The binder covers a largely helical surface of the bacterial damage-inducible protein DinB. Two stretches of helix, one near the start of the chain and one near its middle, present a patch of small and aliphatic side chains, bordered by histidines, charged residues and loops. The binder, a 66-residue minibinder, lays its second and third helices across this patch.

Target sequence: MLVAYYLRLFHFDHWANLEVVASLGTCPQVPESAVALLSHYLQEQWVAHGLLTTGEAADRNGLKDLSLSECIAEIGKLERTWREYLTGKSDADFESSFEYINAAGKPTQRFVSDLLTDIVDHGTYHRGQIATLVRASGGEPAKTWFTRWVKETARGMK

Starting binder sequence: MDEREKIEILIKIVERIVKKKGSDPDDYEVIEEIVKVVKKIAKKSGNPSQIKIILALIKEILEILK

Backbone model:
Amino acid sequence: MLVAYYLRLFHFDHWANLEVVASLGTCPQVPESAVALLSHYLQEQWVAHGLLTTGEAADRNGLKDLSLSECIAEIGKLERTWREYLTGKSDADFESSFEYINAAGKPTQRFVSDLLTDIVDHGTYHRGQIATLVRASGGEPAKTWFTRWVKETARGMK
Amino acid sequence: MDEREKIEILIKIVERIVKKKGSDPDDYEVIEEIVKVVKKIAKKSGNPSQIKIILALIKEILEILK
Repeated sequence: MLVAYYLRLFHFDHWANLEVVASLGTCPQVPESAVALLSHYLQEQWVAHGLLTTGEAADRNGLKDLSLSECIAEIGKLERTWREYLTGKSDADFESSFEYINAAGKPTQRFVSDLLTDIVDHGTYHRGQIATLVRASGGEPAKTWFTRWVKETARGMK
Repeated sequence: MDEREKIEILIKIVERIVKKKGSDPDDYEVIEEIVKVVKKIAKKSGNPSQIKIILALIKEILEILK
């Protein structure tokens, strides 16, 4: 069932975000640019959630740079929010499309499955950028790709 | 008492609270993932940034337990 697939994918995303937090903690000084990237992609998840639940895009111009502590709180809120959203969905819901009005005022159509996949893919992209900044700052960059998570957590692995 | 020892005491207190308080299985799974990250950070050198991060993570565990 597709619900189990997406729950697993978003469980990976939550783990990956926590690993980023851990890697930032290895830096002598937390790079502000890395926190800004984390803040950005976490808040993009709220924008995507709003599109799925209300059909309206949140105003991206109102997004603020979150502190690291605020990002940690958002990671927790987003985990609960996505788990709740996904648990209520059927295969037909995931395979459906929806329409929303983009920033240019035009109707745009997207598949639910594509948006959900993009959330996780977009997070992985930015976590790669964060890993580079962590390394440049003297920290230990996190390895946050999907099969890394599978090896560390699946089938009784630590 | 150094900062690492204080953090280890906080972790033990949090683990005791989690055992005492009932929560749904999904919440326990999330809490366990957060605890693993806290322990991972606590194994590194104890700089002020690490302490702030650990306290923020512990706060998230307590929010789940509310």

All structures and changes in binding described here come from computation, not from experiment. Each candidate is compared with the parent, the best design up to that point.

The first candidate carries Glu29Arg, in the binder's second helix, and predicted binding is greatly improved. Glu29 only packs against target His11. The arginine keeps that packing, adds a hydrogen bond to the same histidine and forms a salt bridge with target Glu79. Placing a positive charge beside that carboxylate probably outweighs both the proximity of target Arg83 and the loss of packing between binder Glu33 and His11. This candidate becomes the parent.

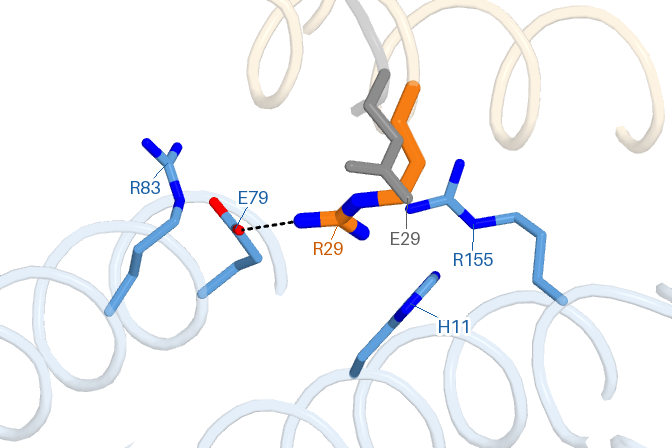
Glu29Arg with target His11, Glu79 and Arg83, showing the old side chain in gray, the new one in orange and the target's residues in blue. Here and below, any dashes link polar atoms that lie close in one sampled model; only those that persist from model to model count as bonds in the text.

Ile53Val, in the third helix, gives a predicted loss. Both side chains rest on target Leu68, and binder Gln50 gains packing against target Gly25, so the contacts offer no clear explanation. Valine, one carbon smaller, may simply fill this hydrophobic space less completely.

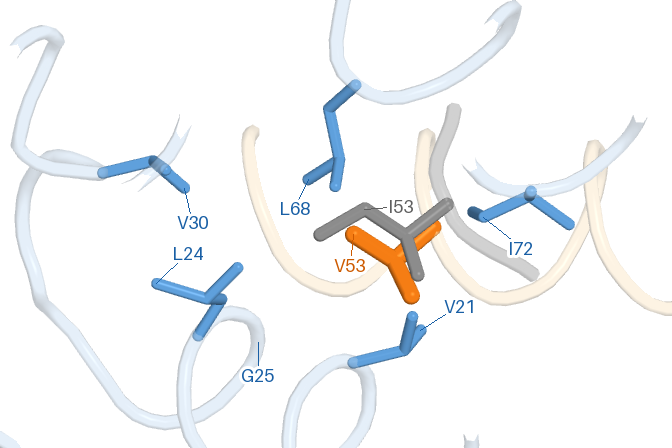
Ile53Val among target Val21, Leu24, Leu68 and Ile72.

With Val37Leu, in the second helix, predicted binding is essentially unchanged. Leucine lies against target Leu18 and Ala22, as valine does. Nearby contacts are exchanged: the backbone of target Gly25, for example, hydrogen-bonds to binder Asn47 in place of Gln50. The site appears to accommodate the extra carbon without profiting from it, and the parent keeps valine.

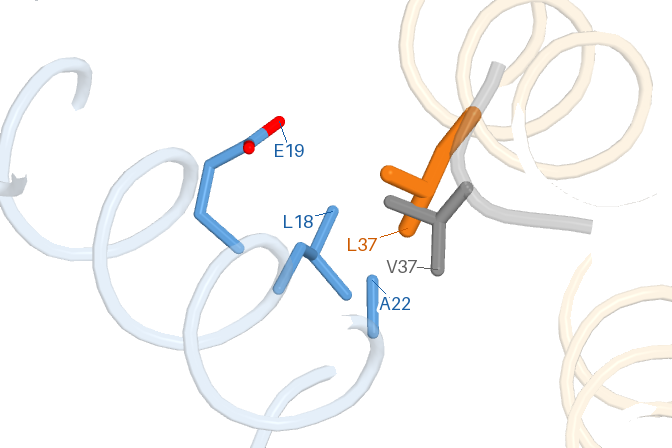
Val37Leu beside target Leu18, Glu19 and Ala22.

Ser49Phe, in the third helix, also makes no appreciable difference to predicted binding. The serine only grazes Val30 in a target loop, whereas the phenyl ring packs against it. This contact may be too peripheral to bury much surface, and the mutation is not kept.

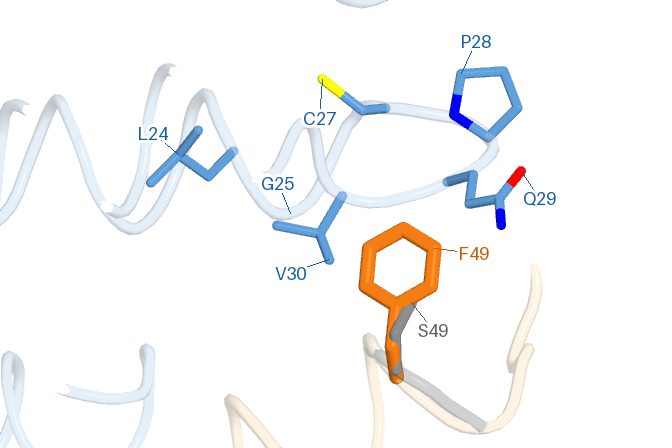
Ser49Phe with target Leu24, Pro28 and Val30.

A large predicted loss follows Ile41Arg, in the second helix. Ile41 lies on target Ala22 and Gly25, residues small enough to let the binder's helix approach closely. The arginine candidate cannot be placed reliably on the target, so its contacts are unknown. A long, charged side chain plausibly finds neither room nor a polar partner here.

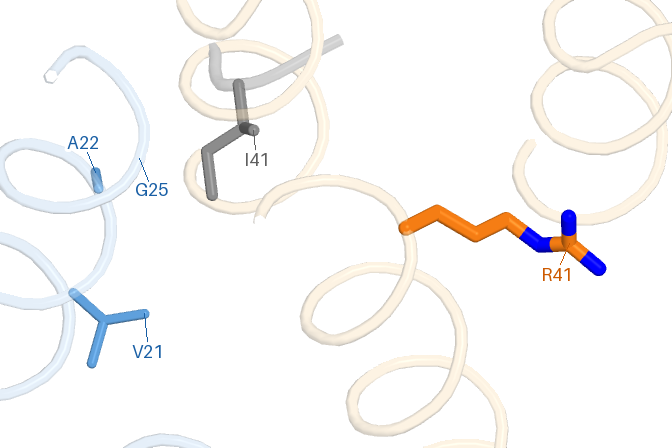
Ile41Arg, laid onto the parent's pose, with target Val21, Ala22 and Gly25.

Ile53Lys sharply reduces predicted binding. The packing of isoleucine on target Leu68 gives way to a complex with no dependable arrangement. Lysine would bring an ammonium group into aliphatic surroundings, and the cost of stripping away its water may explain why it fares worse than valine.

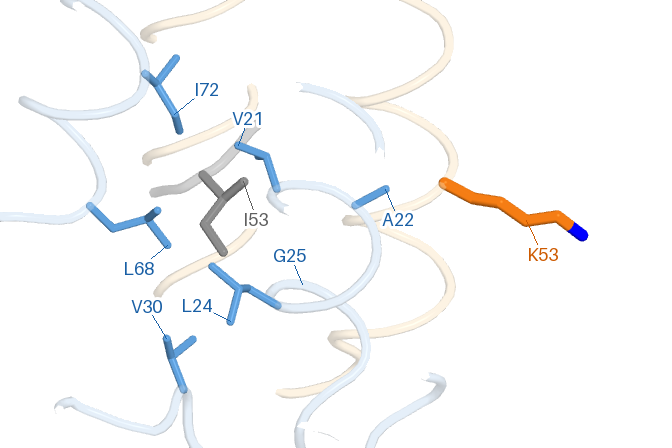
Ile53Lys, laid onto the parent's pose, with target Val21, Leu24, Leu68 and Ile72.

For Leu57Tyr, one turn further along the third helix, the predicted loss is again large. Leucine packs against target Val21 and Ile72, bridging the two target helices, while the tyrosine candidate has no trustworthy binding mode. The bulk of the ring, the burial of its hydroxyl, or both could be responsible.

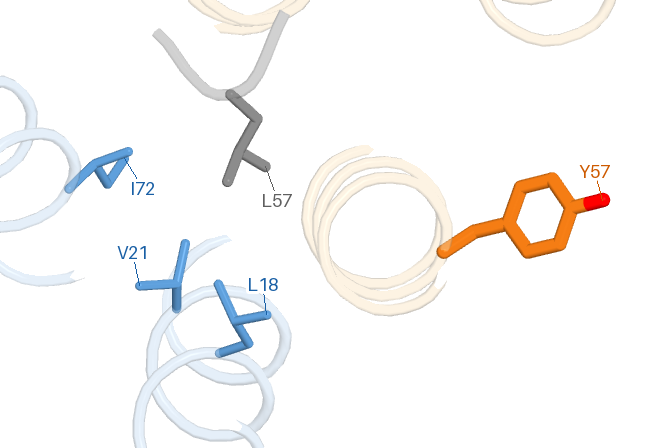
Leu57Tyr, laid onto the parent's pose, with target Leu18, Val21 and Ile72.

Ile41Gln leaves predicted binding greatly reduced. As with arginine, the model finds no convincing placement to succeed the one in which isoleucine covers target Ala22 and Gly25. Because glutamine is neutral, charge alone cannot account for both results, and polarity or length is the likelier difficulty.

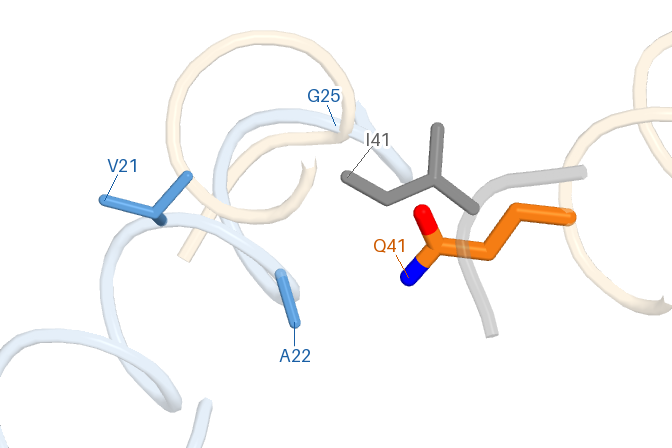
Ile41Gln, laid onto the parent's pose, with target Val21, Ala22 and Gly25.

Predicted binding stays about level with Ile41Val. Valine retains the contact with target Ala22 but no longer reaches Gly25, and binder Lys40 now also packs on Ala22. Taken together, the mutations at position 41 suggest that a compact, nonpolar side chain matters more than its exact size. The parent retains isoleucine.

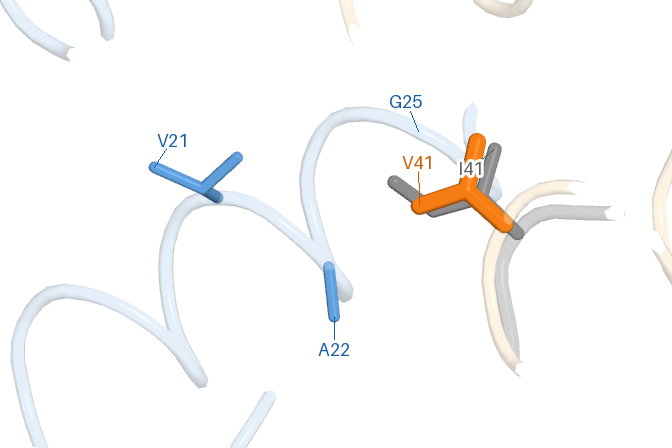
Ile41Val facing target Val21, Ala22 and Gly25.

Glu60Arg, in the third helix, produces a severe predicted loss. Glu60 packs against target Ile72 and Ala73 without forming a salt bridge, and the arginine candidate yields no reliable complex to compare with it. Repulsion from nearby target Arg80 and the greater length of the side chain are possible causes, but the contacts establish neither.

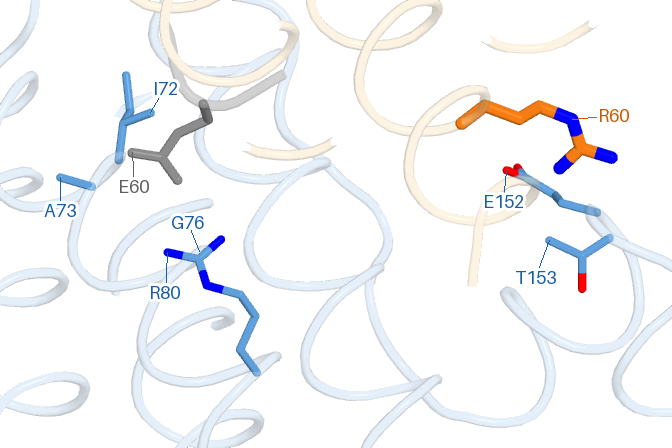
Glu60Arg, laid onto the parent's pose, with target Ile72, Ala73, Gly76 and Arg80.

Lys44Tyr, in the loop between the binder's second and third helices, brings a predicted gain. Lysine packs on target Thr26 and Glu140 and forms a salt bridge with the latter. Tyrosine keeps the Thr26 contact and hydrogen-bonds to Glu140, while binder Asn47 gains a hydrogen bond to the backbone of target Pro28. The more rigid ring may seat the loop better while still giving the carboxylate a partner. The mutation joins Arg29 in the new parent.

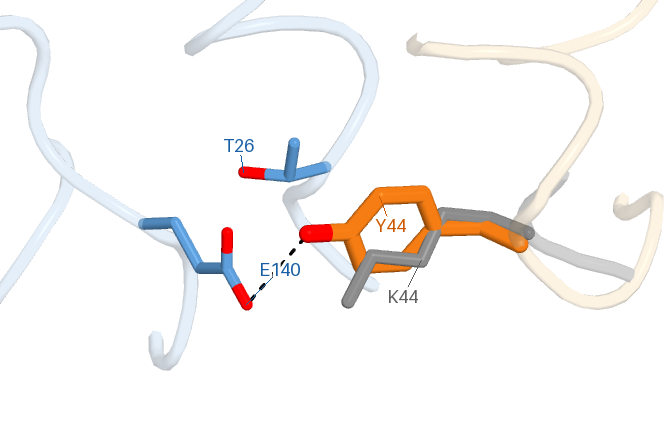
Lys44Tyr with target Thr26 and Glu140.

Predicted binding is reduced by Leu57Phe. The ring keeps leucine's contacts with target Val21 and Ile72 and also reaches Leu18. Elsewhere, although binder Gln50 gains packing on target Gly25, binder Val30 parts from target His14, Ile41 from Gly25, and Asn47 from the Pro28 backbone. The larger side chain seems to wedge the surfaces apart. The loss is milder than with tyrosine, which suggests that the hydroxyl adds a penalty to that of bulk.

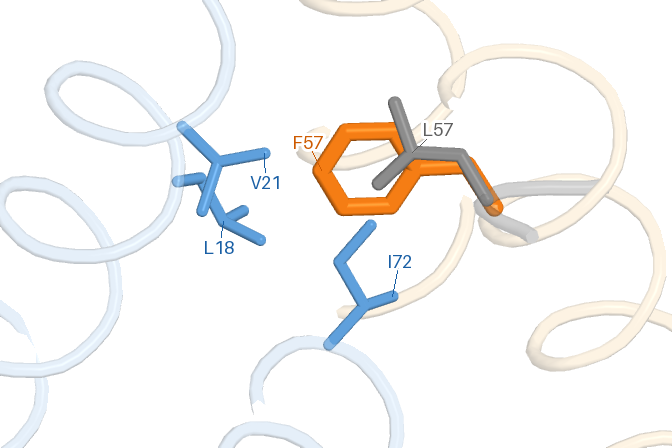
Leu57Phe with target Leu18, Val21 and Ile72.

Arg29Ala results in a predicted loss. Alanine makes no lasting contact with the target, giving up the packing and hydrogen bond at His11 and the salt bridge to Glu79. The hydrogen bond from binder Asn47 to target Pro28 also disappears. Arginine therefore appears to contribute through its own interactions, beyond merely displacing the original negative charge, and it stays in the parent.

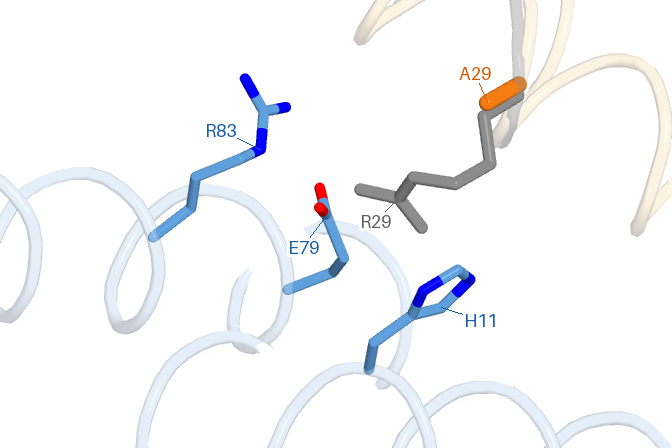
Arg29Ala with target His11, Glu79 and Arg83.

Glu60Gln leaves predicted binding much as it is. Glutamine has nearly the shape of glutamate and lies against the same target residues, Ile72 and Ala73. The negative charge thus seems dispensable, even though arginine is poorly tolerated. The parent is unaltered.

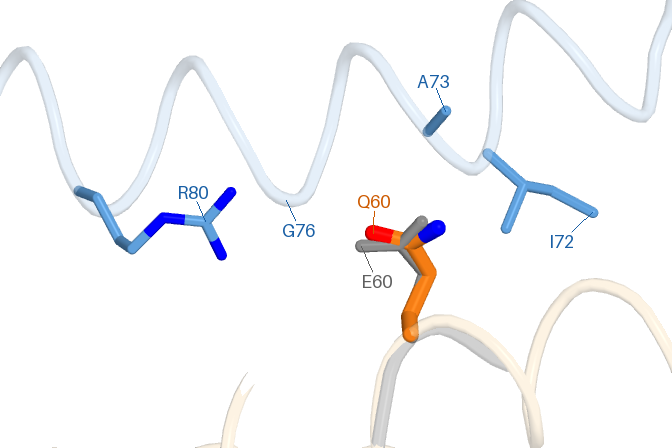
Glu60Gln with target Ile72, Ala73, Gly76 and Arg80.

Asp27Glu, in the second helix, is neutral for predicted binding and is not adopted. Aspartate forms a salt bridge with target Arg83, whereas the longer glutamate holds no persistent contact. The bridge may be worth little because it is exposed to water and binder Asp26 already pairs with the same arginine.

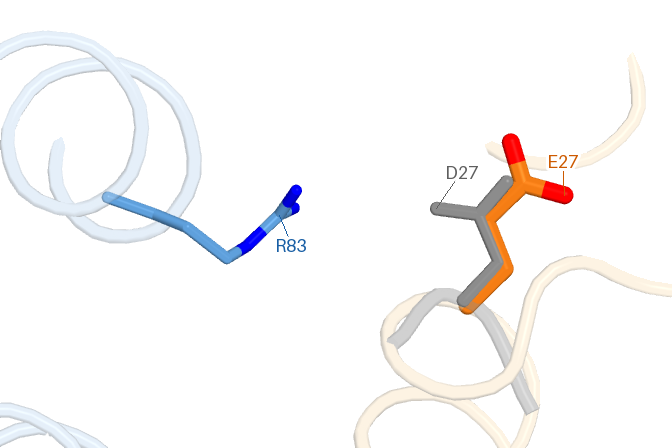
Asp27Glu beside target Arg83.

Glu60Ile gives neither a clear predicted gain nor a loss. Isoleucine stays on target Ile72 and trades Ala73 for Gly76, and binder Ile53 gains a contact with Ile72. Against this, target His14 loses its packing with binder Val30 and its hydrogen bond with binder Glu33. These shifts may cancel, and glutamate remains in the parent.

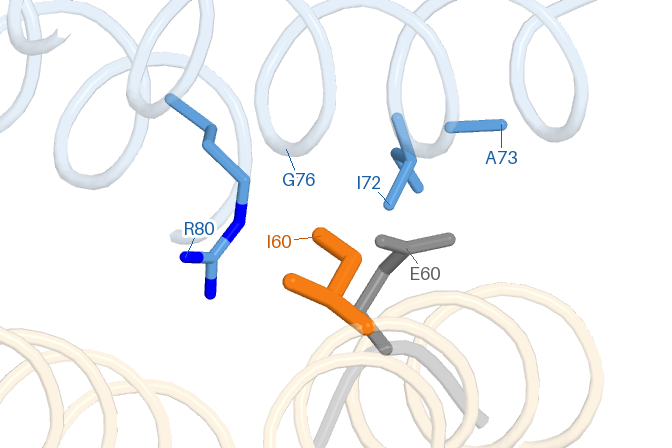
Glu60Ile with target Ile72, Ala73, Gly76 and Arg80.

With Leu57Gln, predicted binding falls steeply. Leucine's packing on target Val21 and Ile72 is replaced by a complex that cannot be modelled with confidence. Glutamine is close to leucine in size, so the likely cause is a polar amide in a hydrophobic site.

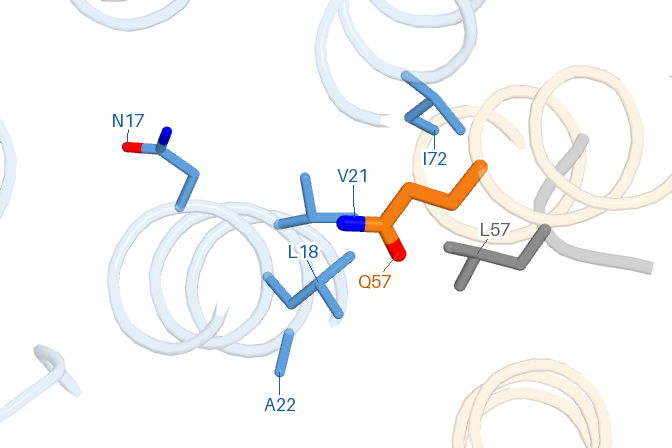
Leu57Gln, laid onto the parent's pose, with target Leu18, Val21 and Ile72.

The best design overall carries Glu29Arg and Lys44Tyr. Its interface is modelled with confidence, and its predicted binding is greatly improved over that of the starting design.

Final binder sequence: MDEREKIEILIKIVERIVKKKGSDPDDYRVIEEIVKVVKKIAKYSGNPSQIKIILALIKEILEILK

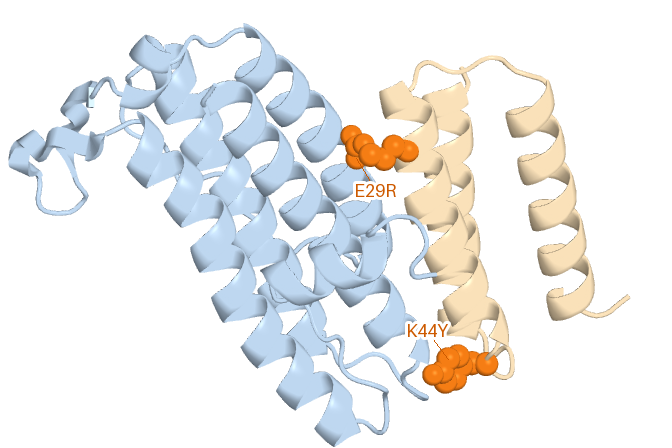
The whole final complex, with the target in pale blue, the binder in pale orange and the mutated side chains, Arg29 and Tyr44, as orange spheres.

The predictions favor a binder that meets the center of this surface with closely fitted aliphatic side chains. Position 41 needs isoleucine or valine over target Ala22, position 53 prefers isoleucine on target Leu68, and position 57 prefers leucine between target Val21 and Ile72. Position 37, on target Leu18 and Ala22, accepts valine or leucine. The changes to avoid are charged or polar side chains at 41, 53 and 57, aromatic rings at 57 and a smaller side chain at 53.

The predicted gains lie at the polar margins. Position 29 favors arginine, which can engage both target His11 and Glu79, and position 44 favors tyrosine, which packs on target Thr26 while hydrogen-bonding to Glu140. Position 60 tolerates glutamate, glutamine or isoleucine against target Ile72, but not arginine, and the mutations tried at 27 and 49 matter little. Overall, the predictions favor leaving the hydrophobic core snug and nonpolar, and flanking it with side chains that combine packing with a specific polar partner on the target.